# Shaping a minibinder against an algal phosphatase

The target was a protein from the Chlamydomonadales, an order of green algae, that contains a tyrosine-specific protein phosphatase domain.

Target sequence: MSCKADAKYNFGRASEHDEIVYGAARPGAASQRCFNPDDKVTVPEVEEWAAFMSGHGIARVISLLSESEVGTYVQPPTDTLATLFKRAVLVDAKAPGAVDTLVSELKGAVDTGEKVVVHCWGGGGRTGVALAAWLVRHHGLTPAAAAEQVESYAKAQGASRRADVSQLQGFLGASA

The starting 63-residue minibinder: MYEQASEYLKGYSESQRQRAFELAQQFIKENSDDYDPDDAEQMFNYYWKLYAKEIAEAEAAAQ

Folding the sequences together gives this model.
């Protein structure tokens, strides 16, 4: 069940453990457009998302979109976002060492006090697992506790995340 | 969402739509860990349309 008016772009802080790391749905997610191969997400739609994120103090973006999902955009969203944020990077969640790359980017944001948003397509699954992995690696939670924190903390803010513990353990174990 | 996918797919033959459907099913099956259920449905419909377009283009190129 979703609260359709609660959190635009499924946006919310990751946990109680810091005020830096956030999660969200993809640029263009608020659009009511028909999702077609011939009708790609436009640069202005990405800029609208960017303005929302900047309005909440976000300075950095980590995208978890797959190559095929990036193909739904007129141009790669990180190309647009790199002109609007201090840092915007794409992390391939399926690549070997993805968790190490993700954690390093998030640590950089925390070390500089610069708010960072992690997003996937809907902001629920891959984002939830990524945020939980951060809690495990940086804040020392167990996978089960991290997943529960991410899910419950999102719900309290009107966002929705799903940090499946099996997926989380697989993601954590895919590091070298 | 299905209704919107149906409208786009009207531009392709029944054979093209069915072949594309099977490819989209296989893609989602192979990538099921990437998507929550609602996201999976959305991406299935997108790939159904994309594969139909690609099949039609390949058939046209073979002329």
């Amino acid at each position: 069940m979703s609260c359709k008016a609660d959190a635009k772009y499924n946006f919310g802080r990751a946990s109680e453990h810091d005020e830096i790391v956030y999660g969200a749905a993809r640029p263009g997610a608020a659009s009511q457009r028909c999702f077609n191969p011939d009708d790609k997400v436009t640069v202005p739609e990405v800029e609208e998302w960017a303005a929302f994120m900047s309005g909440h103090g976000i300075a950095r973006v980590i995208s978890l979109l797959s190559e095929s999902e990036v193909g739904t955009y007129v141009q790669p969203p990180t190309d647009t976002l790199a002109t609007l944020f201090k840092r915007a990077v794409l992390v391939d969640a399926k690549a070997p060492g993805a968790v190490d790359t993700l954690v390093s980017e998030l640590k950089g944001a925390v070390d500089t006090g610069e708010k960072v948003v992690v997003h996937c397509w809907g902001g629920g699954g891959r984002t939830g697992v990524a945020l939980a992995a951060w809690l495990v690696r940086h804040h020392g939670l167990t996978p089960a506790a991290a997943a529960e924190q991410v899910e419950s903390y999102a719900k309290a803010q009107g966002a929705s995340r799903r940090a499946d513990v099996s997926q989380l353990q697989g993601f954590l174990g895919a590091s070298a | 969402m299905y209704e919107q996918a149906s409208e786009y797919l009207k531009g392709y033959s029944e054979s093209q739509r069915q072949r594309a459907f099977e490819l989209a099913q296989q893609f989602i099956k192979e990538n099921s860990d990437d998507y929550d259920p609602d996201d999976a449905e959305q991406m299935f419909n997108y790939y159904w349309k994309l594969y139909a377009k690609e099949i039609a283009e390949a058939e046209a190129a073979a002329q």

On the target, the site took in a loop from C34 to D38, a mostly helical stretch from S66 to T72, the aromatic W121, and the basic residues K94, R126 and R162. All structures and binding outcomes described here were computed rather than measured. Each mutant was compared with the reference, the best design up to that point, beginning with the starting sequence.

## The target's P37 loop and the interface rim

The first mutant, Y46A, shortened a tyrosine in binder helix 3 that lay against target F35, N36, P37 and T72. It was predicted to bind more weakly and could not be placed reliably on the target. Alanine's methyl group probably could not fill the space where the ring had bridged the target's loop and helix.

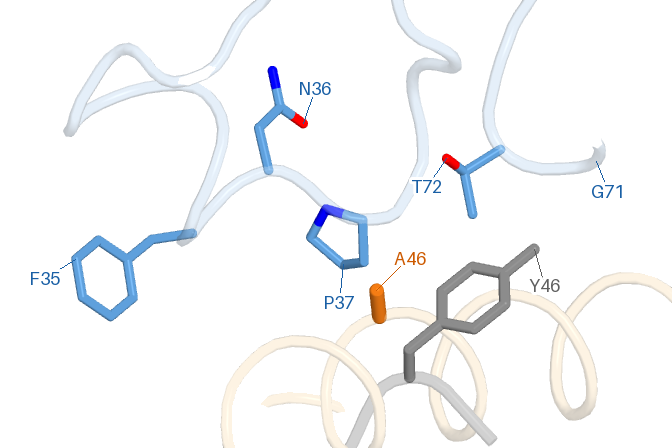
The binder swap Y46A beside target F35, N36, P37 and T72, with the old side chain gray, the new one orange and target residues blue. In every panel, a dashed line is a polar contact in that particular model; a bond that most other predictions lack is treated as absent in the text.

F27Q, D33E, D36P and L50M came together. Binder L50 had rested on target P37, while F27 grazed target S68, D33 grazed target Q167, and D36 grazed target G124, G125 and R162. The set was predicted to destabilize the complex. Its binding geometry was uncertain, and no single swap could be blamed.

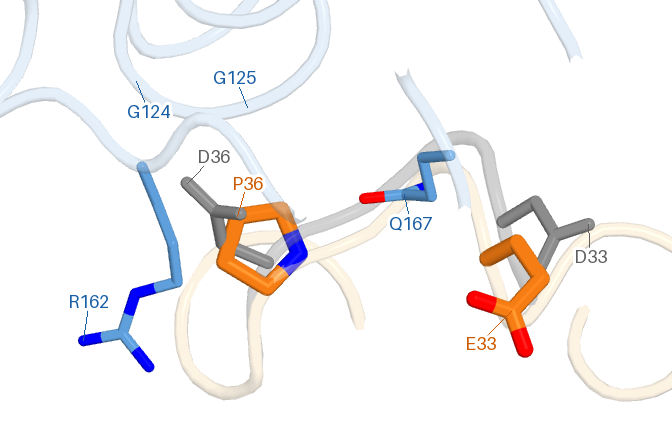
D33E and D36P, laid onto the reference pose near target G124, G125, R162 and Q167.

Another mutant combined D36L, D39Y, K49Q and K53F. Besides the peripheral D36, these replaced binder D39, which touched target W121; K49, which hydrogen-bonded to target N36 and the backbone of target F35; and K53, which formed a salt bridge with target D38. Much weaker binding was predicted, with no dependable arrangement of the chains. Losing several polar interactions at once may have contributed.

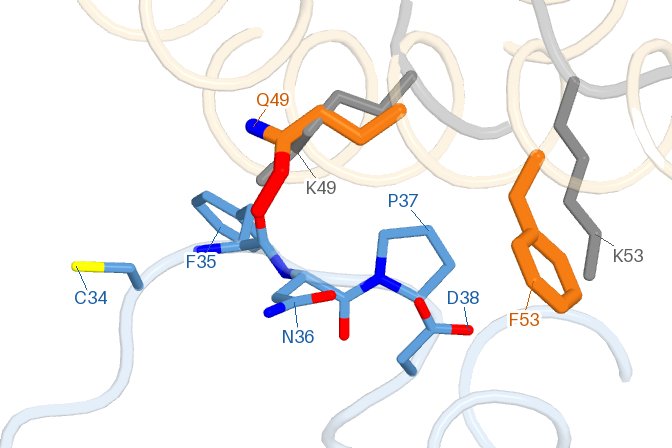
K49Q and K53F beside the target loop from C34 to D38.

## The basic patch around target K94

The swaps D33Q, D34Q, Y35K and D39F spanned the turn between binder helices 2 and 3. D34 had paired with target K94 and leaned on target R126, Y35 had hydrogen-bonded to target E69, and D33 and D39 lay by target Q167 and W121, respectively. This mutant was predicted to bind more weakly. Its contacts were unresolved, but removing acidic groups beside a basic patch plausibly reduced electrostatic attraction.

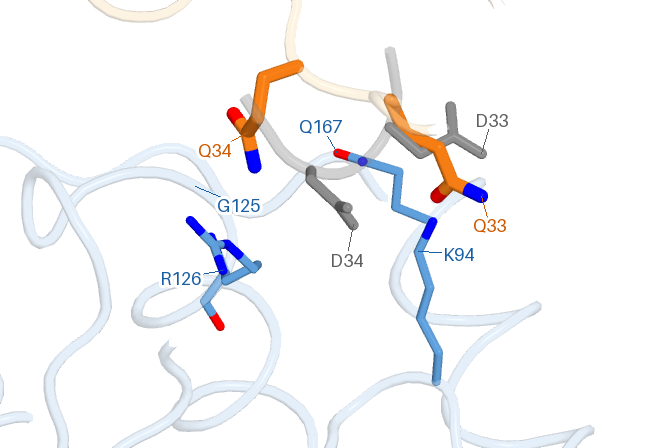
D33Q and D34Q, overlaid on the reference pose with target K94, G125, R126 and Q167.

F27Y, D34R, D39E and Y46R altered the binder's neighbors of target S68, K94, W121 and the P37 loop, respectively. Together they were predicted to destabilize the complex greatly, and no trustworthy pose emerged. Placing a positive charge by target K94 and losing the binder's Y46 ring were both possible causes.

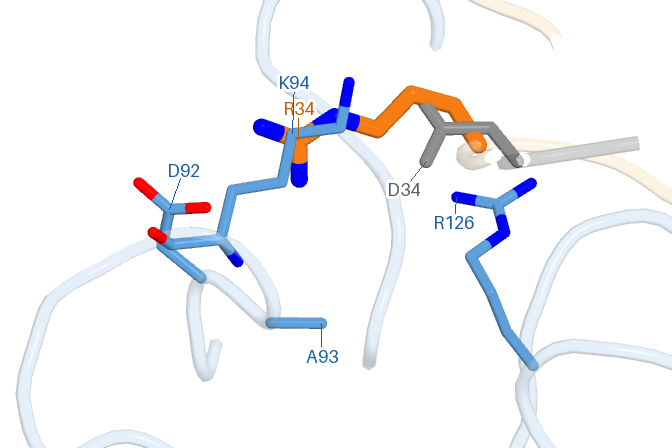
D34R, laid onto the reference pose beside target D92, A93, K94 and R126.

Next came F27V, N31E, D34E and L50Y. Binder N31 and D34 had both engaged target K94, through a hydrogen bond and a salt bridge, while F27 brushed target S68 and L50 met target P37. The prediction was for far weaker binding, with the binder's position uncertain. Offering negative charge to target K94 was apparently not enough, although the swaps at binder positions 27 and 50 could equally have caused the loss.

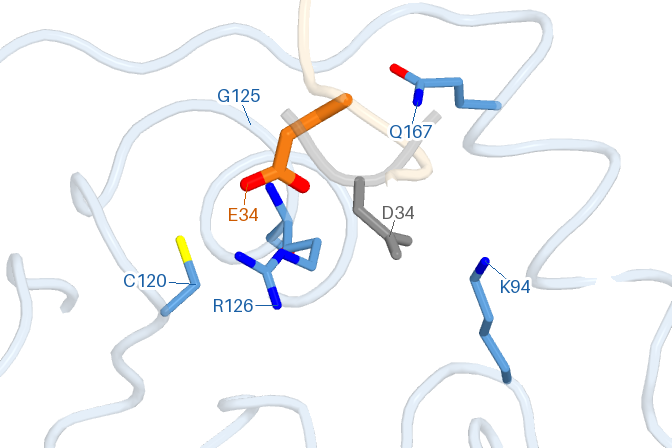
D34E, overlaid on the reference pose near target K94, G125, R126 and Q167.

## The surface of target N36 and P37

Y8G removed a side chain in binder helix 1 that covered target N36, P37 and D38 and hydrogen-bonded to the last of these. The mutant was predicted to bind more weakly, and its placement was unclear. Glycine could supply neither ring nor hydroxyl, and its flexibility may also have loosened the helix.

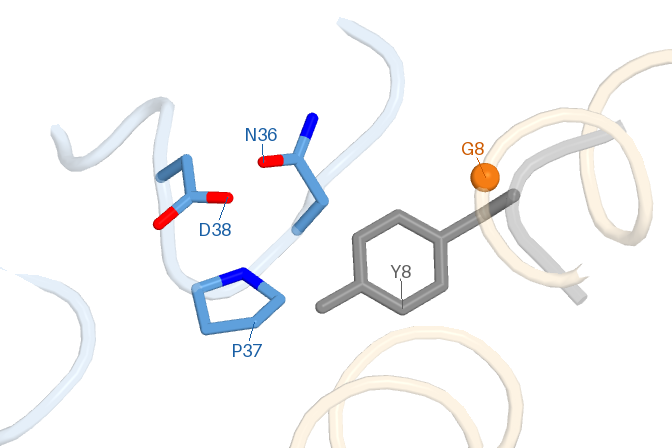
Y8G beside target N36, P37 and D38.

K49M replaced the helix 3 lysine that lay across target N36 and P37, hydrogen-bonding to target N36 and the backbone of target F35. This mutant was predicted to bind far more tightly and became the reference. M49 stayed against target N36 and P37 without either hydrogen bond. Elsewhere, binder F27 settled against target S68, Y47 eased away from it, and N31 lost its hydrogen bond to target K94.

Partly burying a charge means stripping water from it, a cost that hydrogen bonds do not always repay. Methionine probably provided similar packing without that penalty.

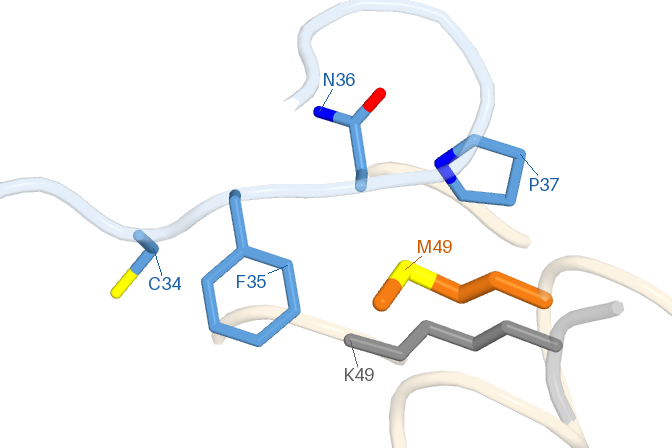
K49M against target C34, F35, N36 and P37.

## Around target W121 and S68

With M49 in place, D34W, Y35N, Q42R and Y46I were introduced. Binder D34 had formed salt bridges with target K94 and R126, Y35 had met target E69 and W121, Q42 had touched target F35 and hydrogen-bonded to target W121, and Y46 had covered the target's P37 loop. The combination was predicted to destabilize the complex.

The binder shifted, bringing its N35 to target S160 and its I46 to target F35 and W121, while its W34 and R42 made only glancing contacts. New interactions, including a salt bridge from binder E30 to target K94, apparently did not make up for those lost.

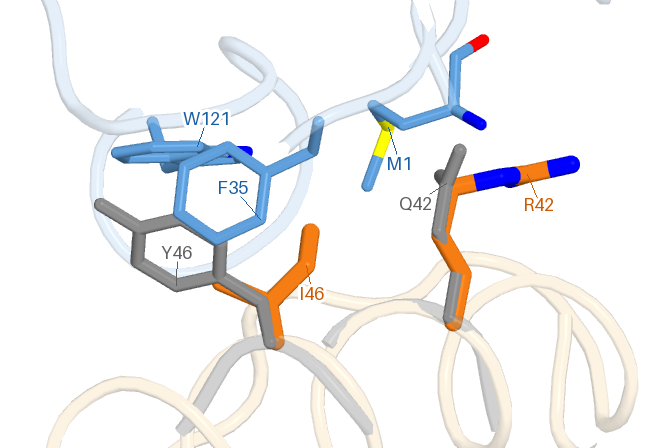
Y46I and Q42R near target M1, F35 and W121, with the old binder laid onto the new pose.

F27Y added a hydroxyl to the helix 2 ring resting on target S68. Predicted binding was essentially unchanged, so the reference stood. Y27 kept that contact and binder Y47 moved back against the same serine, suggesting that the hydroxyl was tolerated but added little.

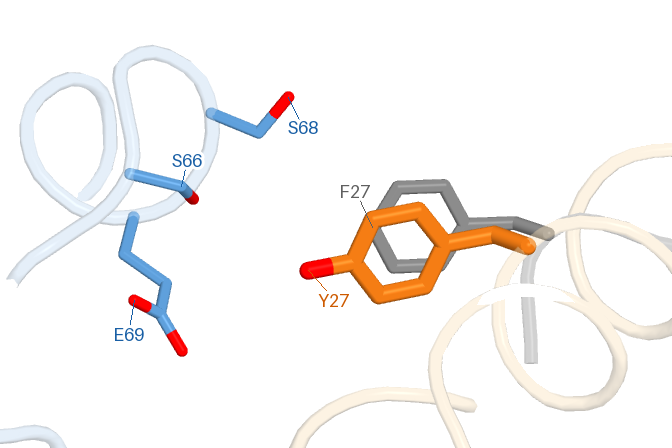
F27Y beside target S66, S68 and E69.

S32A changed a helix 2 serine that had no persistent contact with the target. The mutant was predicted to bind about as tightly as the reference and was not kept. Alanine made no lasting contact either, which probably explained the result.

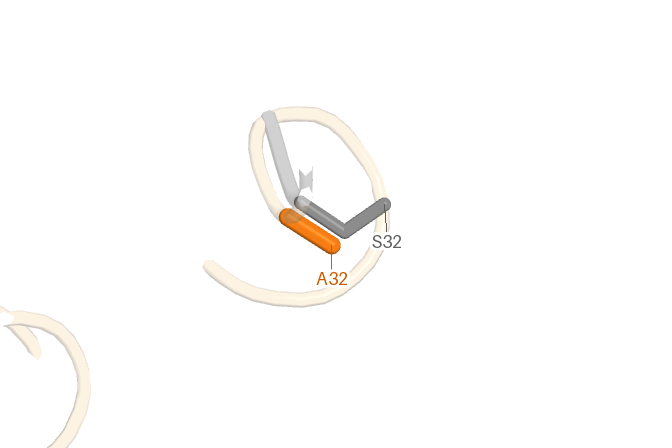
S32A, with no target residue close enough to be drawn.

D39M replaced the helix 3 aspartate lying against target W121. It was predicted to destabilize the complex severely. M39 still touched the tryptophan and binder Y47 gained packing with target S68, but binder D34 lost its salt bridge to target K94. A short acidic side chain may have suited this position near the basic patch, so methionine's benefit at position 49 did not transfer.

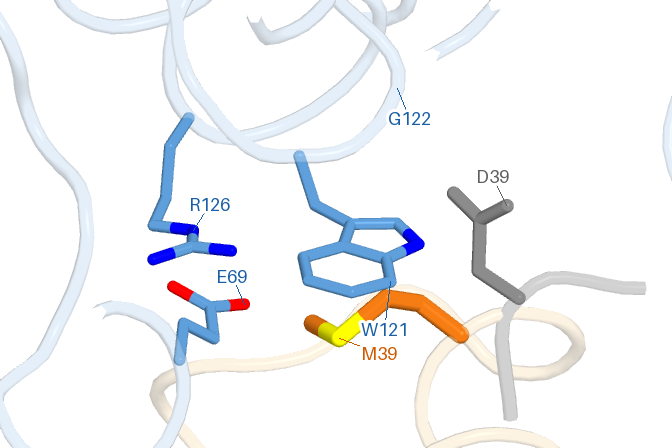
D39M among target E69, W121, G122 and R126.

Y8N, N31E, Q42M and Y46R exchanged both binder tyrosines on the target's P37 loop, an asparagine grazing target K94, and the glutamine bonded to target W121. Far weaker binding was predicted, and no reliable complex was obtained. The result agreed with the single swaps at Y8 and Y46, though it did not separate the four effects.

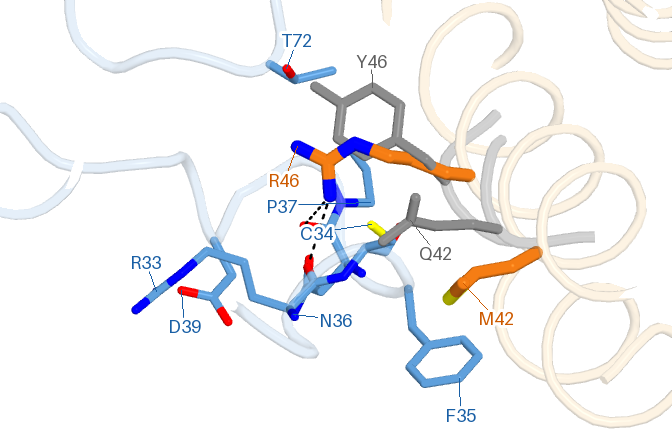
Y46R and Q42M near target C34, F35, N36, P37 and T72.

F27Y, D33S, D38E and Y47L were then combined. Binder F27 had rested on target S68, Y47 had hydrogen-bonded to that serine's backbone, D33 had brushed target Q167, and the binder's own D38 had no regular partner on the target. The set was predicted to stabilize the complex, and all four swaps joined K49M in the reference.

Binder Y27 now hydrogen-bonded to target S66, and the backbone of binder S33 to target R162. E38 grazed target S2, while L47 made no lasting contact. Binder M43 also reached target E69, and Y46 bonded to the backbone of target G71. Because F27Y alone had been neutral, the gain probably depended on the other swaps or on their combination with it.

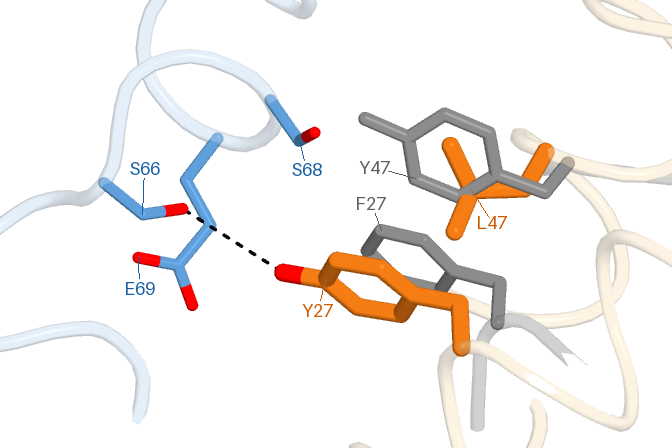
F27Y and Y47L beside target S66, S68 and E69.

Q42F replaced a helix 3 glutamine that now hydrogen-bonded to target R26 and W121 while lying against target F35 and W121. The mutant was predicted to bind much more weakly. Phenylalanine kept both aromatic neighbors but lost the hydrogen bonds, and the link from binder S33 to target R162 also disappeared. Despite its aromatic surroundings, this position seemed to need the polar amide.

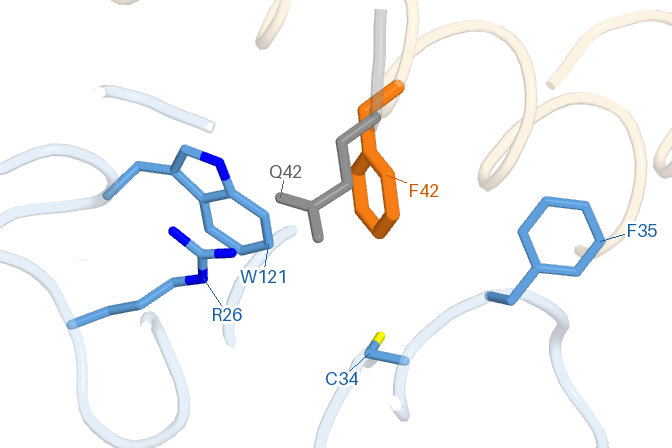
Q42F among target R26, C34, F35 and W121.

## The edges of the interface

S32A was tested again in the updated reference, where the serine still lacked a steady target partner. It was predicted to leave the stability of the complex about the same and was not carried forward. Alanine likewise stayed out of the interface, so the target probably sensed little difference.

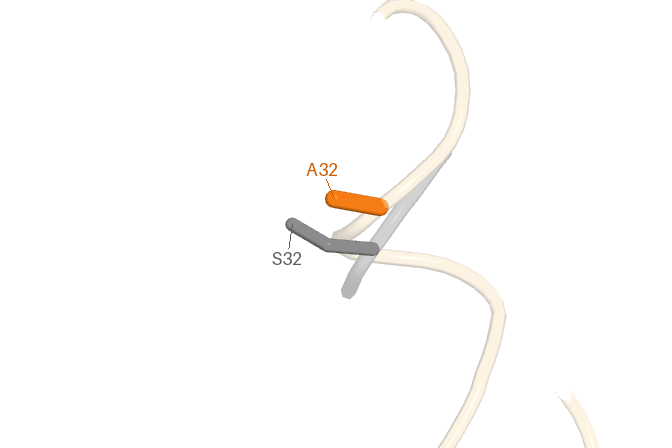
The binder swap S32A, with no target residue near enough to show.

D36Q, P37W, L50V and K53V affected two separate edges. Binder D36 had grazed target R162 and binder P37 had no consistent contact, whereas L50 rested on target P37 and K53 paired with target D38. These swaps were predicted to destabilize the complex greatly. Q36 and W37 only skimmed the target, including its N-terminus, and both valines scarcely reached target P37. The salt bridge was gone and binder Y46 lost its packing with target P37, so a looser hold on that loop was a likely cause.

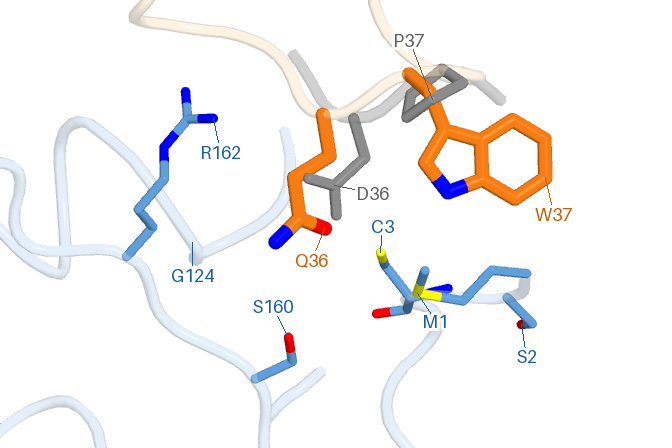
D36Q and P37W near target M1, S2, C3, G124, S160 and R162.

## The whole interface

The best design carried F27Y, D33S, D38E, Y47L and K49M. It was predicted to bind far more tightly than the starting design, with a confidently modelled interface.

Its sequence: MYEQASEYLKGYSESQRQRAFELAQQYIKENSSDYDPEDAEQMFNYLWMLYAKEIAEAEAAAQ

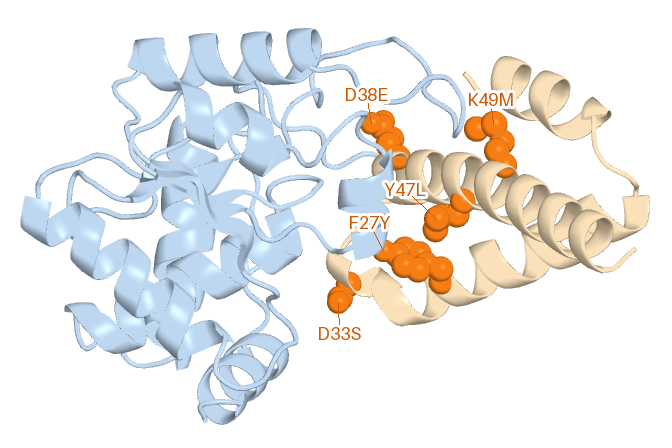
The final complex, with the target pale blue, the binder pale orange and side chains that differ from the start as orange spheres.

The predictions favored a binder that covered the target's P37 loop with tyrosines at positions 8 and 46 and an uncharged, flexible methionine at 49. Beside target W121, they favored polar residues: a short, acidic aspartate at 39 and a hydrogen-bonding glutamine at 42. Single swaps supported each of these preferences.

The evidence was less direct for binder D34 at target K94 and R126, Y35 at target E69, L50 at target P37 and K53 at target D38, since these were changed only in groups. Binder Y27 and S33 were favored as part of a set with E38 and L47, while position 32 accepted serine or alanine. The predictions argued against stripping the rings from binder positions 8 and 46, keeping lysine at 49, or placing hydrophobic side chains at 39 and 42.